# A nanobody against a MerR family regulator

Let's begin with a glutamate. It sits on a helix of our target, a MerR family transcriptional regulator from the Terrabacteria group, and the starting nanobody gathers its CDR1 and CDR3 loops around it.

Here is the target: MGLFNKGEDVPRYVISVAARLVGTTPHKLRAYERAGLISPARTEGNIRLYSDRDIQRLRRINALTQRGVNLAGVKLILEMEEKRGGR

And here is the starting binder: QVQLVESGGGLVQAGGSLRLSCAASGISFRYHTLAWYRQDPGKQRALVARIDSGGSAEYDDSVKGRFTISRDNAKNTVHLQMNSLKPEDTAVYYCNAEGQWTGRQYWGQGTQVTVSS

Co-folded model of the target and the binder:
Amino acid sequence: MGLFNKGEDVPRYVISVAARLVGTTPHKLRAYERAGLISPARTEGNIRLYSDRDIQRLRRINALTQRGVNLAGVKLILEMEEKRGGR
Amino acid sequence: QVQLVESGGGLVQAGGSLRLSCAASGISFRYHTLAWYRQDPGKQRALVARIDSGGSAEYDDSVKGRFTISRDNAKNTVHLQMNSLKPEDTAVYYCNAEGQWTGRQYWGQGTQVTVSS
């Protein structure tokens, strides 16, 4: 955990709010997490809290899935973008 | 393989300036949050300055107004302009990149900054 997060890394949004900000459902957000695409912070009561950075990631993930890319493909695309700067 | 290489450190008198640079290979800084950390002997690395992929920067309170972080995605570099240096700024400075999508972190080997009174 290190020091408290600053700025865009501050955990802020519960799953229902995060889903609304991303334009999807809580069910899909949980599926993205199970696939290893996102790892939100958890409170002491095991409640997910998403940061602004998490919302940015989720919007990208959701956009790719809406184009019909499966979650394994989403993971590969995102990794390739970080290595090569996109295609 | 991914490699981050810092340069620009050295010895400078108090009140002087240095410009640290970090160049990367094996990743595209465009999709990373970039930062400079410092490490004092026997302590954990501490955040000095951070700049996200959109160019928004944040600073530790002790360096606000004196240090400026900047990025050049075309050259795959990040810089720390260090002005009005104080002896307290003496430390090893590390370049850090964190993947915007994956969260994977990469570190340089560090560059020594020494500020004499």

Nothing here comes from an assay; every structure and every effect on binding is a model's prediction. Numbering is sequential along each chain and follows no antibody scheme.

Our glutamate is the target's Glu82. The site also includes a basic helix bearing Arg53, Arg57 and Arg60, and the target's N-terminal stretch. A script chooses the edits, and each trial is compared with the best binder so far, which we'll call the working design.

## The loops around the target's Glu82

We start with W101Y, in CDR3. In our computational screen, this edit is predicted to weaken binding. The binder's Trp101 lies against the target's Arg57, Arg60, Leu78 and Glu82, hydrogen bonding to Glu81 and, through its backbone, to Glu82. With tyrosine, the model finds no convincing placement for the binder, so we can only infer that the smaller ring spans these helices less well. We keep tryptophan.

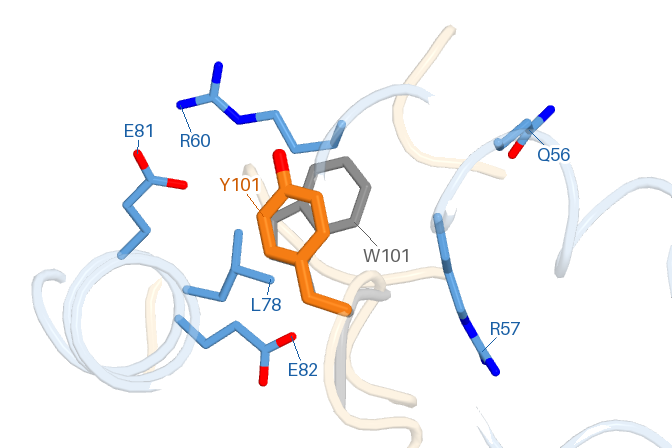
W101Y, with the old side chain in gray, the new one in orange, and target residues including Arg57, Arg60, Leu78 and Glu82 in blue. Here and below, any dashes link polar atoms that lie close in one sampled model; only those that persist from model to model count as bonds in the text.

Nearby in the same loop comes G99E. Predicted affinity after this edit stands far below that of the working design. The binder's Gly99 makes a backbone hydrogen bond to the target's Arg57. You might expect glutamate to suit an arginine neighbor, but no reliable complex emerges. Perhaps the loop needs glycine's small size or its unusual backbone freedom. Glycine stays.

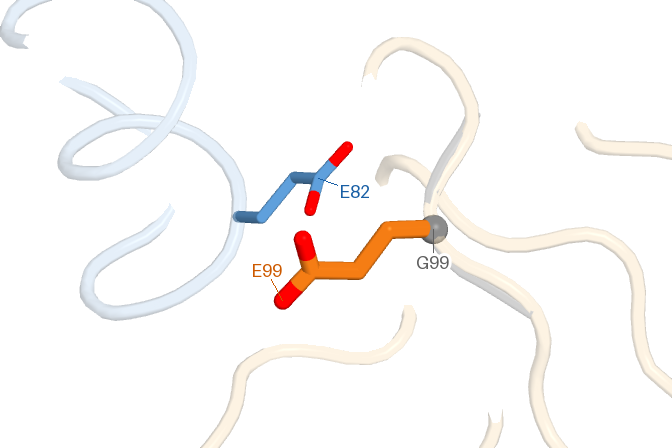
G99E, laid onto the earlier design's pose, beside the target's Glu82.

Now to CDR1. Carrying Y31I, the binder is expected to attach about as firmly as before. Isoleucine rests on the same target residues as tyrosine: Glu81, Glu82 and Gly85. Elsewhere, the binder's Thr102 picks up the target's Leu78 and Glu79, while its Trp101 loses the hydrogen bond to Glu81. An aromatic ring seems dispensable at position 31, but with no clear gain, the edit is left behind.

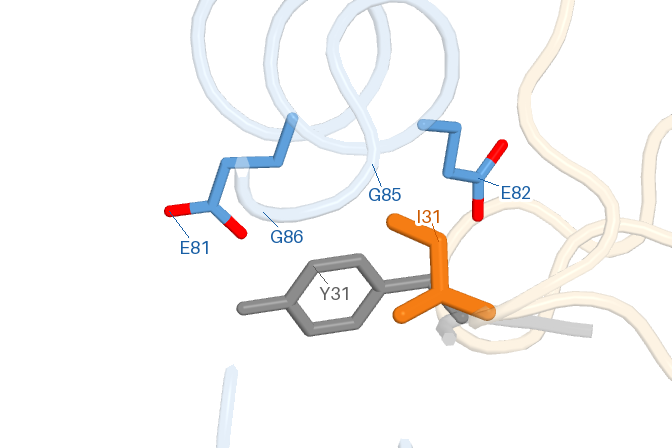
Y31I with the target's Glu81, Glu82 and Gly85.

## CDR2 and the target's acidic pair

If D52Y is applied in CDR2, binding is predicted to go up. The binder's Asp52 sits close to the target's Glu8, negative against negative. Tyrosine removes that charge, settles against the target's Glu8, Asp9 and Arg53, and hydrogen bonds to Asp9. Arg53 also gains a salt bridge with the binder's Glu98 and is no longer close to the binder's like-charged Arg50. Relief of repulsion is a plausible reason for the gain. D52Y joins the working design.

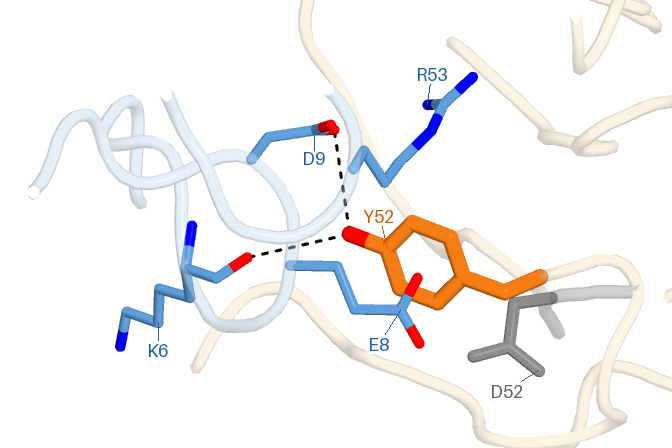
D52Y among the target's Lys6, Glu8, Asp9 and Arg53.

## Along the target's C-terminal helix

On this new background, W101Y comes up again. Carrying it, the binder is impaired in modelled binding relative to the working design. This time we have a structure to read. Tyrosine keeps the packing with the target's Arg60, Leu78 and Glu82, and the backbone bond to Glu82, but gives up tryptophan's contact with Arg57 and its bond to Glu81. The binder's Gly99 and Tyr52 lose hydrogen bonds too. That supports the idea that the larger indole bridges the helices better, and Trp101 remains.

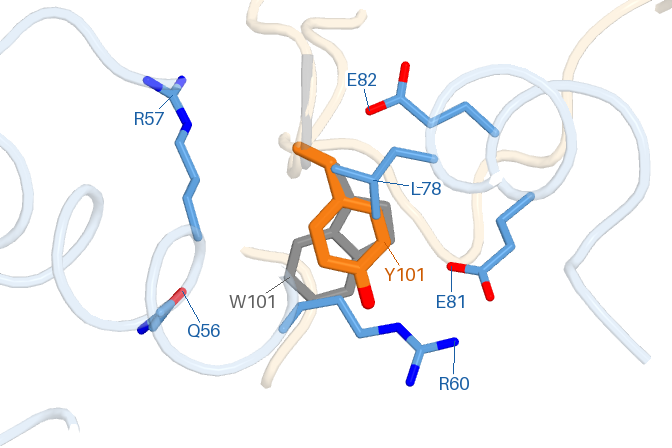
W101Y amid the target's Arg57, Arg60, Leu78, Glu81 and Glu82.

The next trial is S28N, in CDR1, and our screen predicts that it leaves binding essentially unchanged. Like serine, asparagine makes a backbone-to-backbone hydrogen bond with the target's Glu82. It also leans on the target's Arg84 and bonds to that residue's backbone. Meanwhile, the binder's Tyr52 lets go of the target's Asp9 and Arg53, and its Gly99 loses the bond to Arg57. Gains and losses may simply cancel. We keep serine.

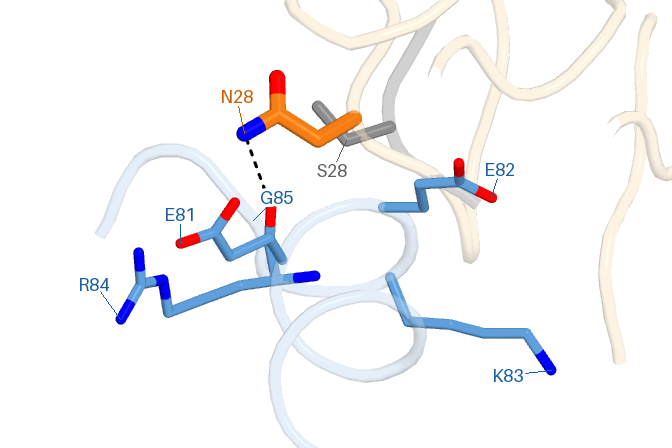
S28N alongside the target's Glu82, Lys83 and Arg84.

Still in CDR1, we try Y31Q. Computed affinity after this edit stands above that of the working design. At this stage, the binder's Tyr31 touches the target's Glu81 and Glu82. Glutamine keeps those contacts, reaches the target's Gly85 and hydrogen bonds to its backbone. Recall that isoleucine covers the same residues without benefit. The amide may therefore be what helps, since backbone groups at the end of a helix often lack partners. Y31Q is carried forward.

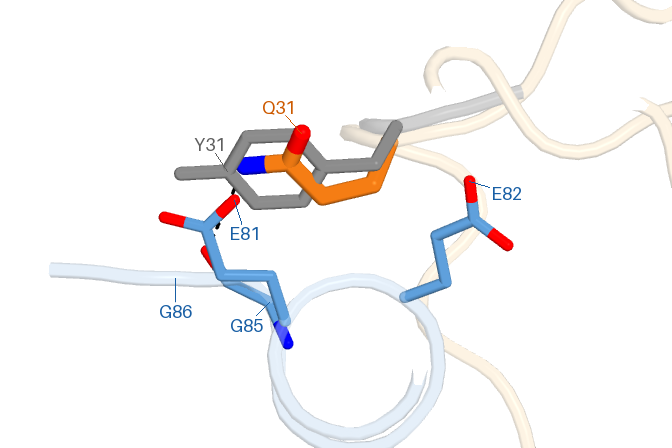
Y31Q next to the target's Glu81, Glu82, Gly85 and Gly86.

## The flanks of the site, CDR1 and CDR2

Carrying Y52S in CDR2, the binder is predicted to hold the target with roughly equal firmness. In the current model, the binder's Tyr52 rests only on the target's Glu8, which serine just grazes. Some other contacts go as well, including the salt bridge from the binder's Glu98 to the target's Arg53. These losses don't account for a level result, which suggests that D52Y owed more to removing the acid than to adding a ring. Tyrosine stays in place.

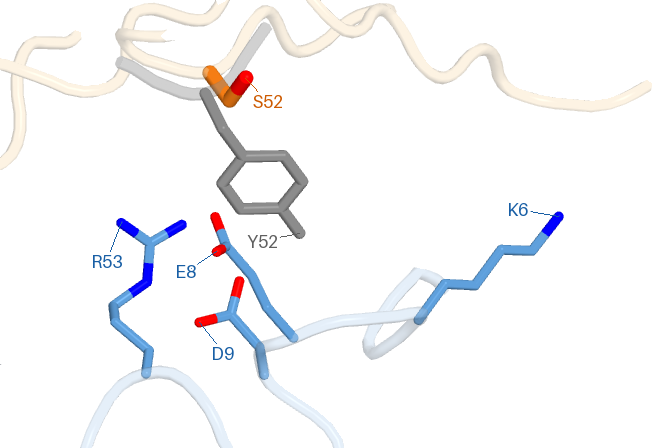
Y52S with the target's Lys6, Glu8, Asp9 and Arg53.

If we apply I27N in CDR1, binding is expected to drop sharply. The binder's Ile27 only brushes the target's Glu82 and Lys83, and asparagine actually makes fuller contact with Lys83. But look at its neighbors in the binder: Ser28 loses its backbone bond to Glu82, Gln31 comes off Glu82, and Thr33 stops packing with the target's Arg53. Isoleucine probably supports the shape of CDR1, a job a polar side chain would do poorly. We keep it.

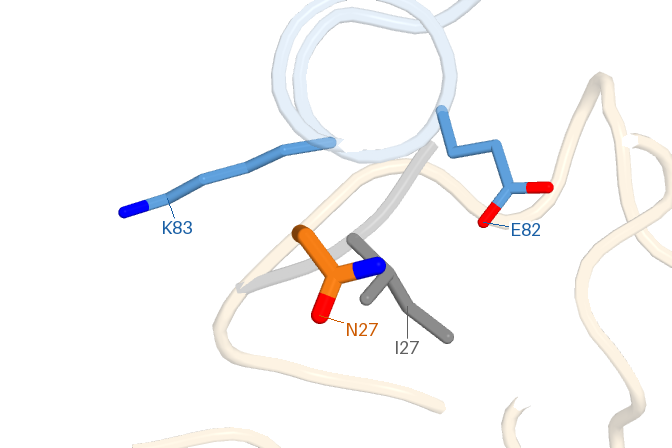
I27N near the target's Glu82 and Lys83.

With Y59R, at the far end of CDR2, the binder is about unchanged in predicted binding. Neither tyrosine nor arginine makes lasting contact with the target, so the added charge apparently has nothing to work on. The edit is not adopted.

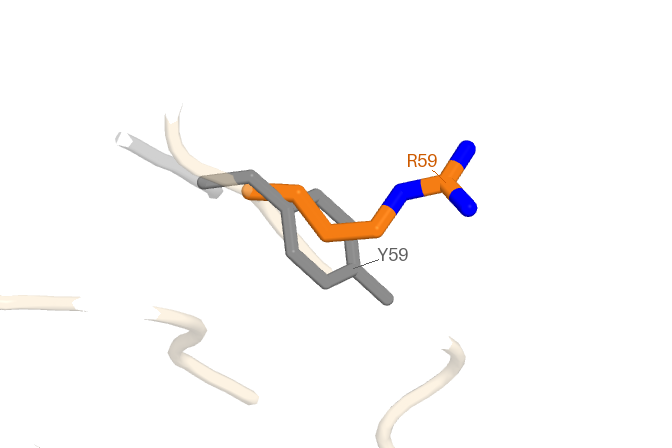
Y59R, with no target residue close enough to be drawn.

At the same position, the screen predicts that Y59N leaves binding much as it is. Asparagine makes a glancing contact with the target's Leu3, seemingly too little to matter. The working design retains Tyr59.

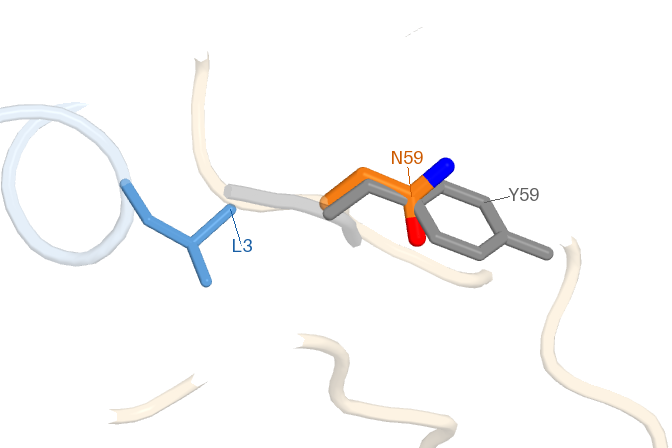
Y59N and the target's Leu3.

Back in CDR1, modelled affinity after S28M stands below that of the working design. Methionine preserves the backbone bond to the target's Glu82 and spreads across Glu82, Lys83, Arg84 and Arg87. There is even a new backbone bond and a new salt bridge elsewhere. However, the binder's Arg104 now approaches the target's Lys83, positive against positive, and the binder's Thr33 loses its packing with Arg53. Those costs may dominate, though the contacts don't settle it. Serine stays.

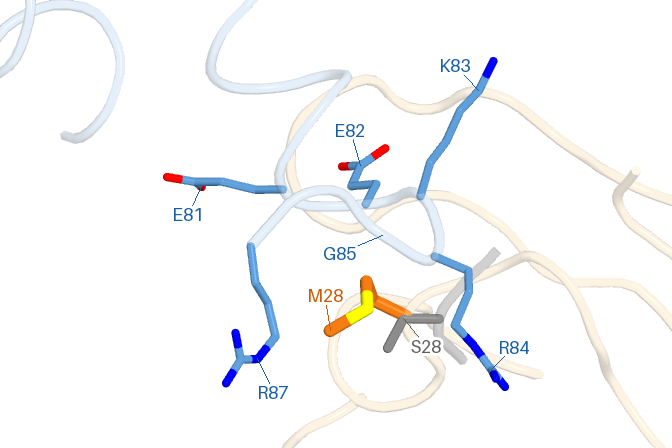
S28M with the target's Glu82, Lys83, Arg84 and Arg87.

## The target's N-terminal stretch

We move to the base of CDR2 for R50P. Carrying this edit, the binder is predicted to attach far more firmly. The binder's Arg50 forms a salt bridge with the target's Asp9. Proline gives that up and nestles against the target's Phe4 and Lys6. The binder's Thr33 now also meets Lys6, and its framework Leu47 meets Asn5 and Lys6.

A reasonable reading is that the long, positive arginine keeps the target's lysine away, whereas a compact nonpolar ring offers this whole stretch a surface to lie on. R50P enters the working design.

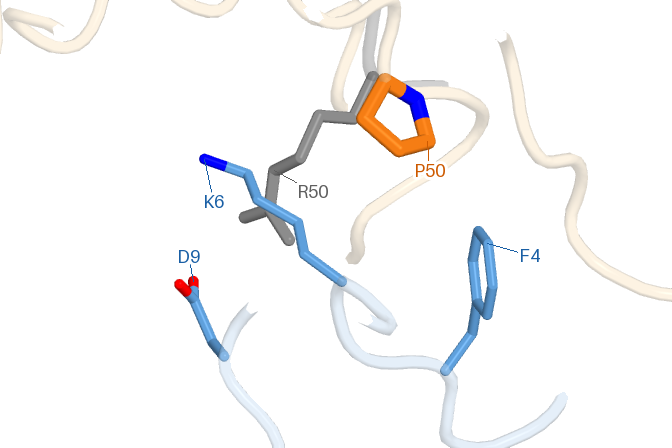
R50P beside the target's Phe4, Lys6 and Asp9.

## Around the target's Arg57 and Glu82

If G99N is applied in CDR3, computed binding falls steeply. Glycine's backbone bonds to the target's Arg57, and with asparagine the model cannot place the binder with any certainty. A charged and a neutral side chain have now fared alike, which points toward space or backbone geometry as the constraint. We keep Gly99.

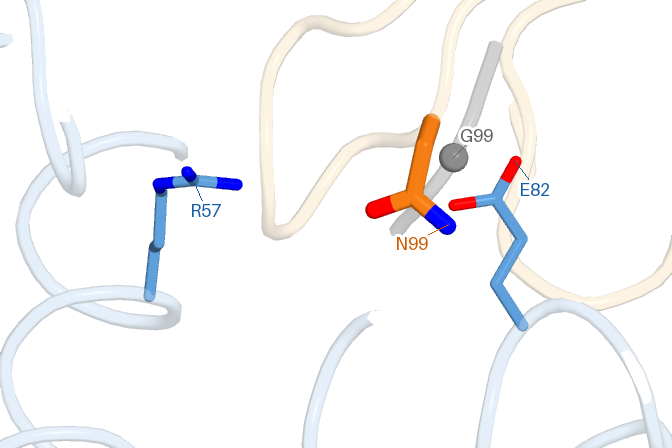
G99N with the target's Arg57 and Glu82.

Carrying H32D in CDR1, the binder is severely impaired in predicted binding relative to the working design. The binder's His32 lies against the target's Glu82. The variant gives no trustworthy structure, but aspartate would put a negative charge beside that glutamate, so repulsion is a likely cause. Histidine remains.

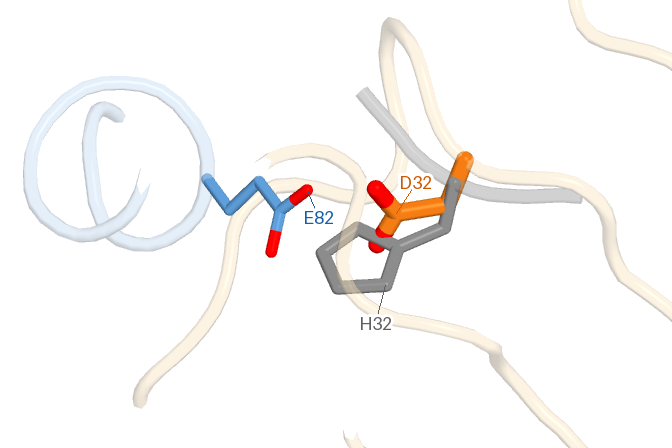
H32D, laid onto the earlier design's pose, next to the target's Glu82.

## Where CDR2 meets the N-terminal stretch

In our screen, the CDR2 edit P50G is predicted to weaken binding. Where proline contacts the target's Phe4 and Lys6, glycine scarcely reaches Leu3, and the binder shifts position. Despite some new contacts, the binder's Thr33 loses its packing with the target's Lys6 and Arg53, its Leu47 leaves Asn5, and its Lys64 comes near the like-charged Lys6. So proline seems to contribute more than the absence of arginine, perhaps through packing or rigidity. We keep it.

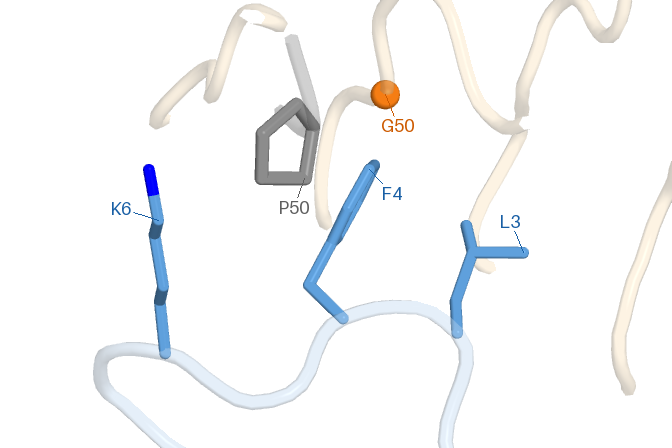
P50G with the target's Leu3, Phe4 and Lys6.

In the same loop, predicted affinity after Y52F stands far below that of the working design. The binder's Tyr52 now hydrogen bonds to the backbone of the target's Gly7 and Glu8. Phenylalanine fits against the target's Lys6, Glu8 and Arg53, but has no hydroxyl to make those bonds. Serine, tolerated earlier, is small and polar, and that trial preceded R50P. A bare nonpolar ring may sit poorly among these charges, or the hydroxyl may matter more once Pro50 is present. Tyrosine stays.

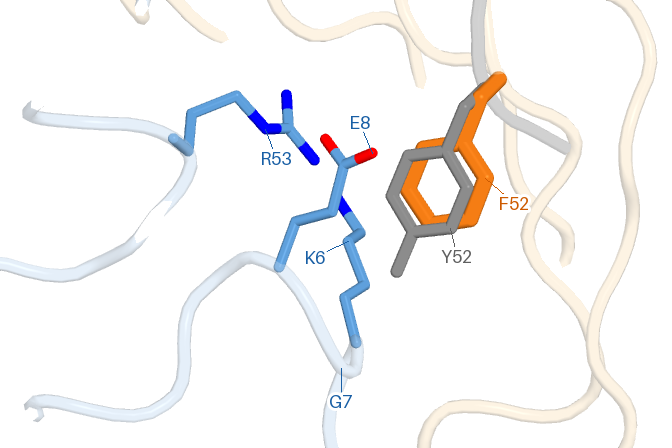
Y52F among the target's Lys6, Gly7, Glu8 and Arg53.

## The whole interface

The best design overall carries Y31Q, R50P and D52Y. It is predicted to bind far better than the starting nanobody, and the model is confident of its interface.

Here is its sequence: QVQLVESGGGLVQAGGSLRLSCAASGISFRQHTLAWYRQDPGKQRALVAPIYSGGSAEYDDSVKGRFTISRDNAKNTVHLQMNSLKPEDTAVYYCNAEGQWTGRQYWGQGTQVTVSS

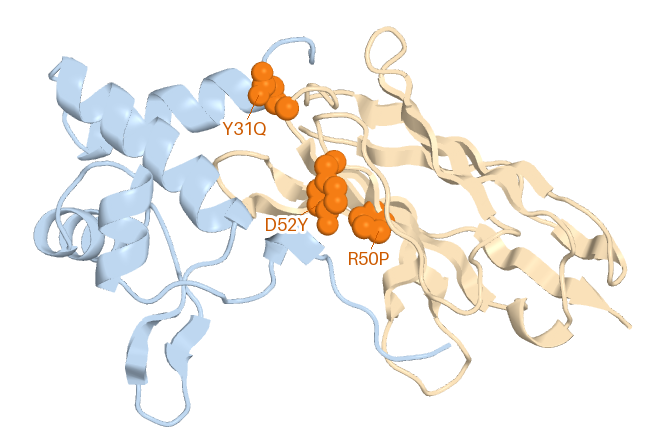
The whole final complex, with the target in pale blue, the binder in pale orange, and the side chains changed by Y31Q, R50P and D52Y as orange spheres.

So what does this target want? At its helices, the predictions favor a binder that surrounds Glu82, with backbone hydrogen bonds from Ser28, Gln100, Trp101 and Thr102, and packing from His32. They favor a broad tryptophan at binder position 101, glycine at 99 and glutamine at 31, although the bond from Gln31 to the target's Gly85 does not persist in the final model. Hydrophobic Ile27 appears to support CDR1. The binder's Glu98, never edited, pairs with the target's Lys6, Arg53 and Arg57.

At the target's N-terminal stretch, the predictions favor a compact proline at binder position 50, against the target's Phe4 and Lys6, and a tyrosine at 52 whose hydroxyl can reach the target's backbone. Binder position 59 seems to matter little.

What they disfavor in the binder is an acid facing the target's Glu8 or Glu82, a side chain at 99, a smaller ring at 101, polar asparagine at 27, long methionine at 28, arginine or glycine at 50, and a ring without its hydroxyl at 52.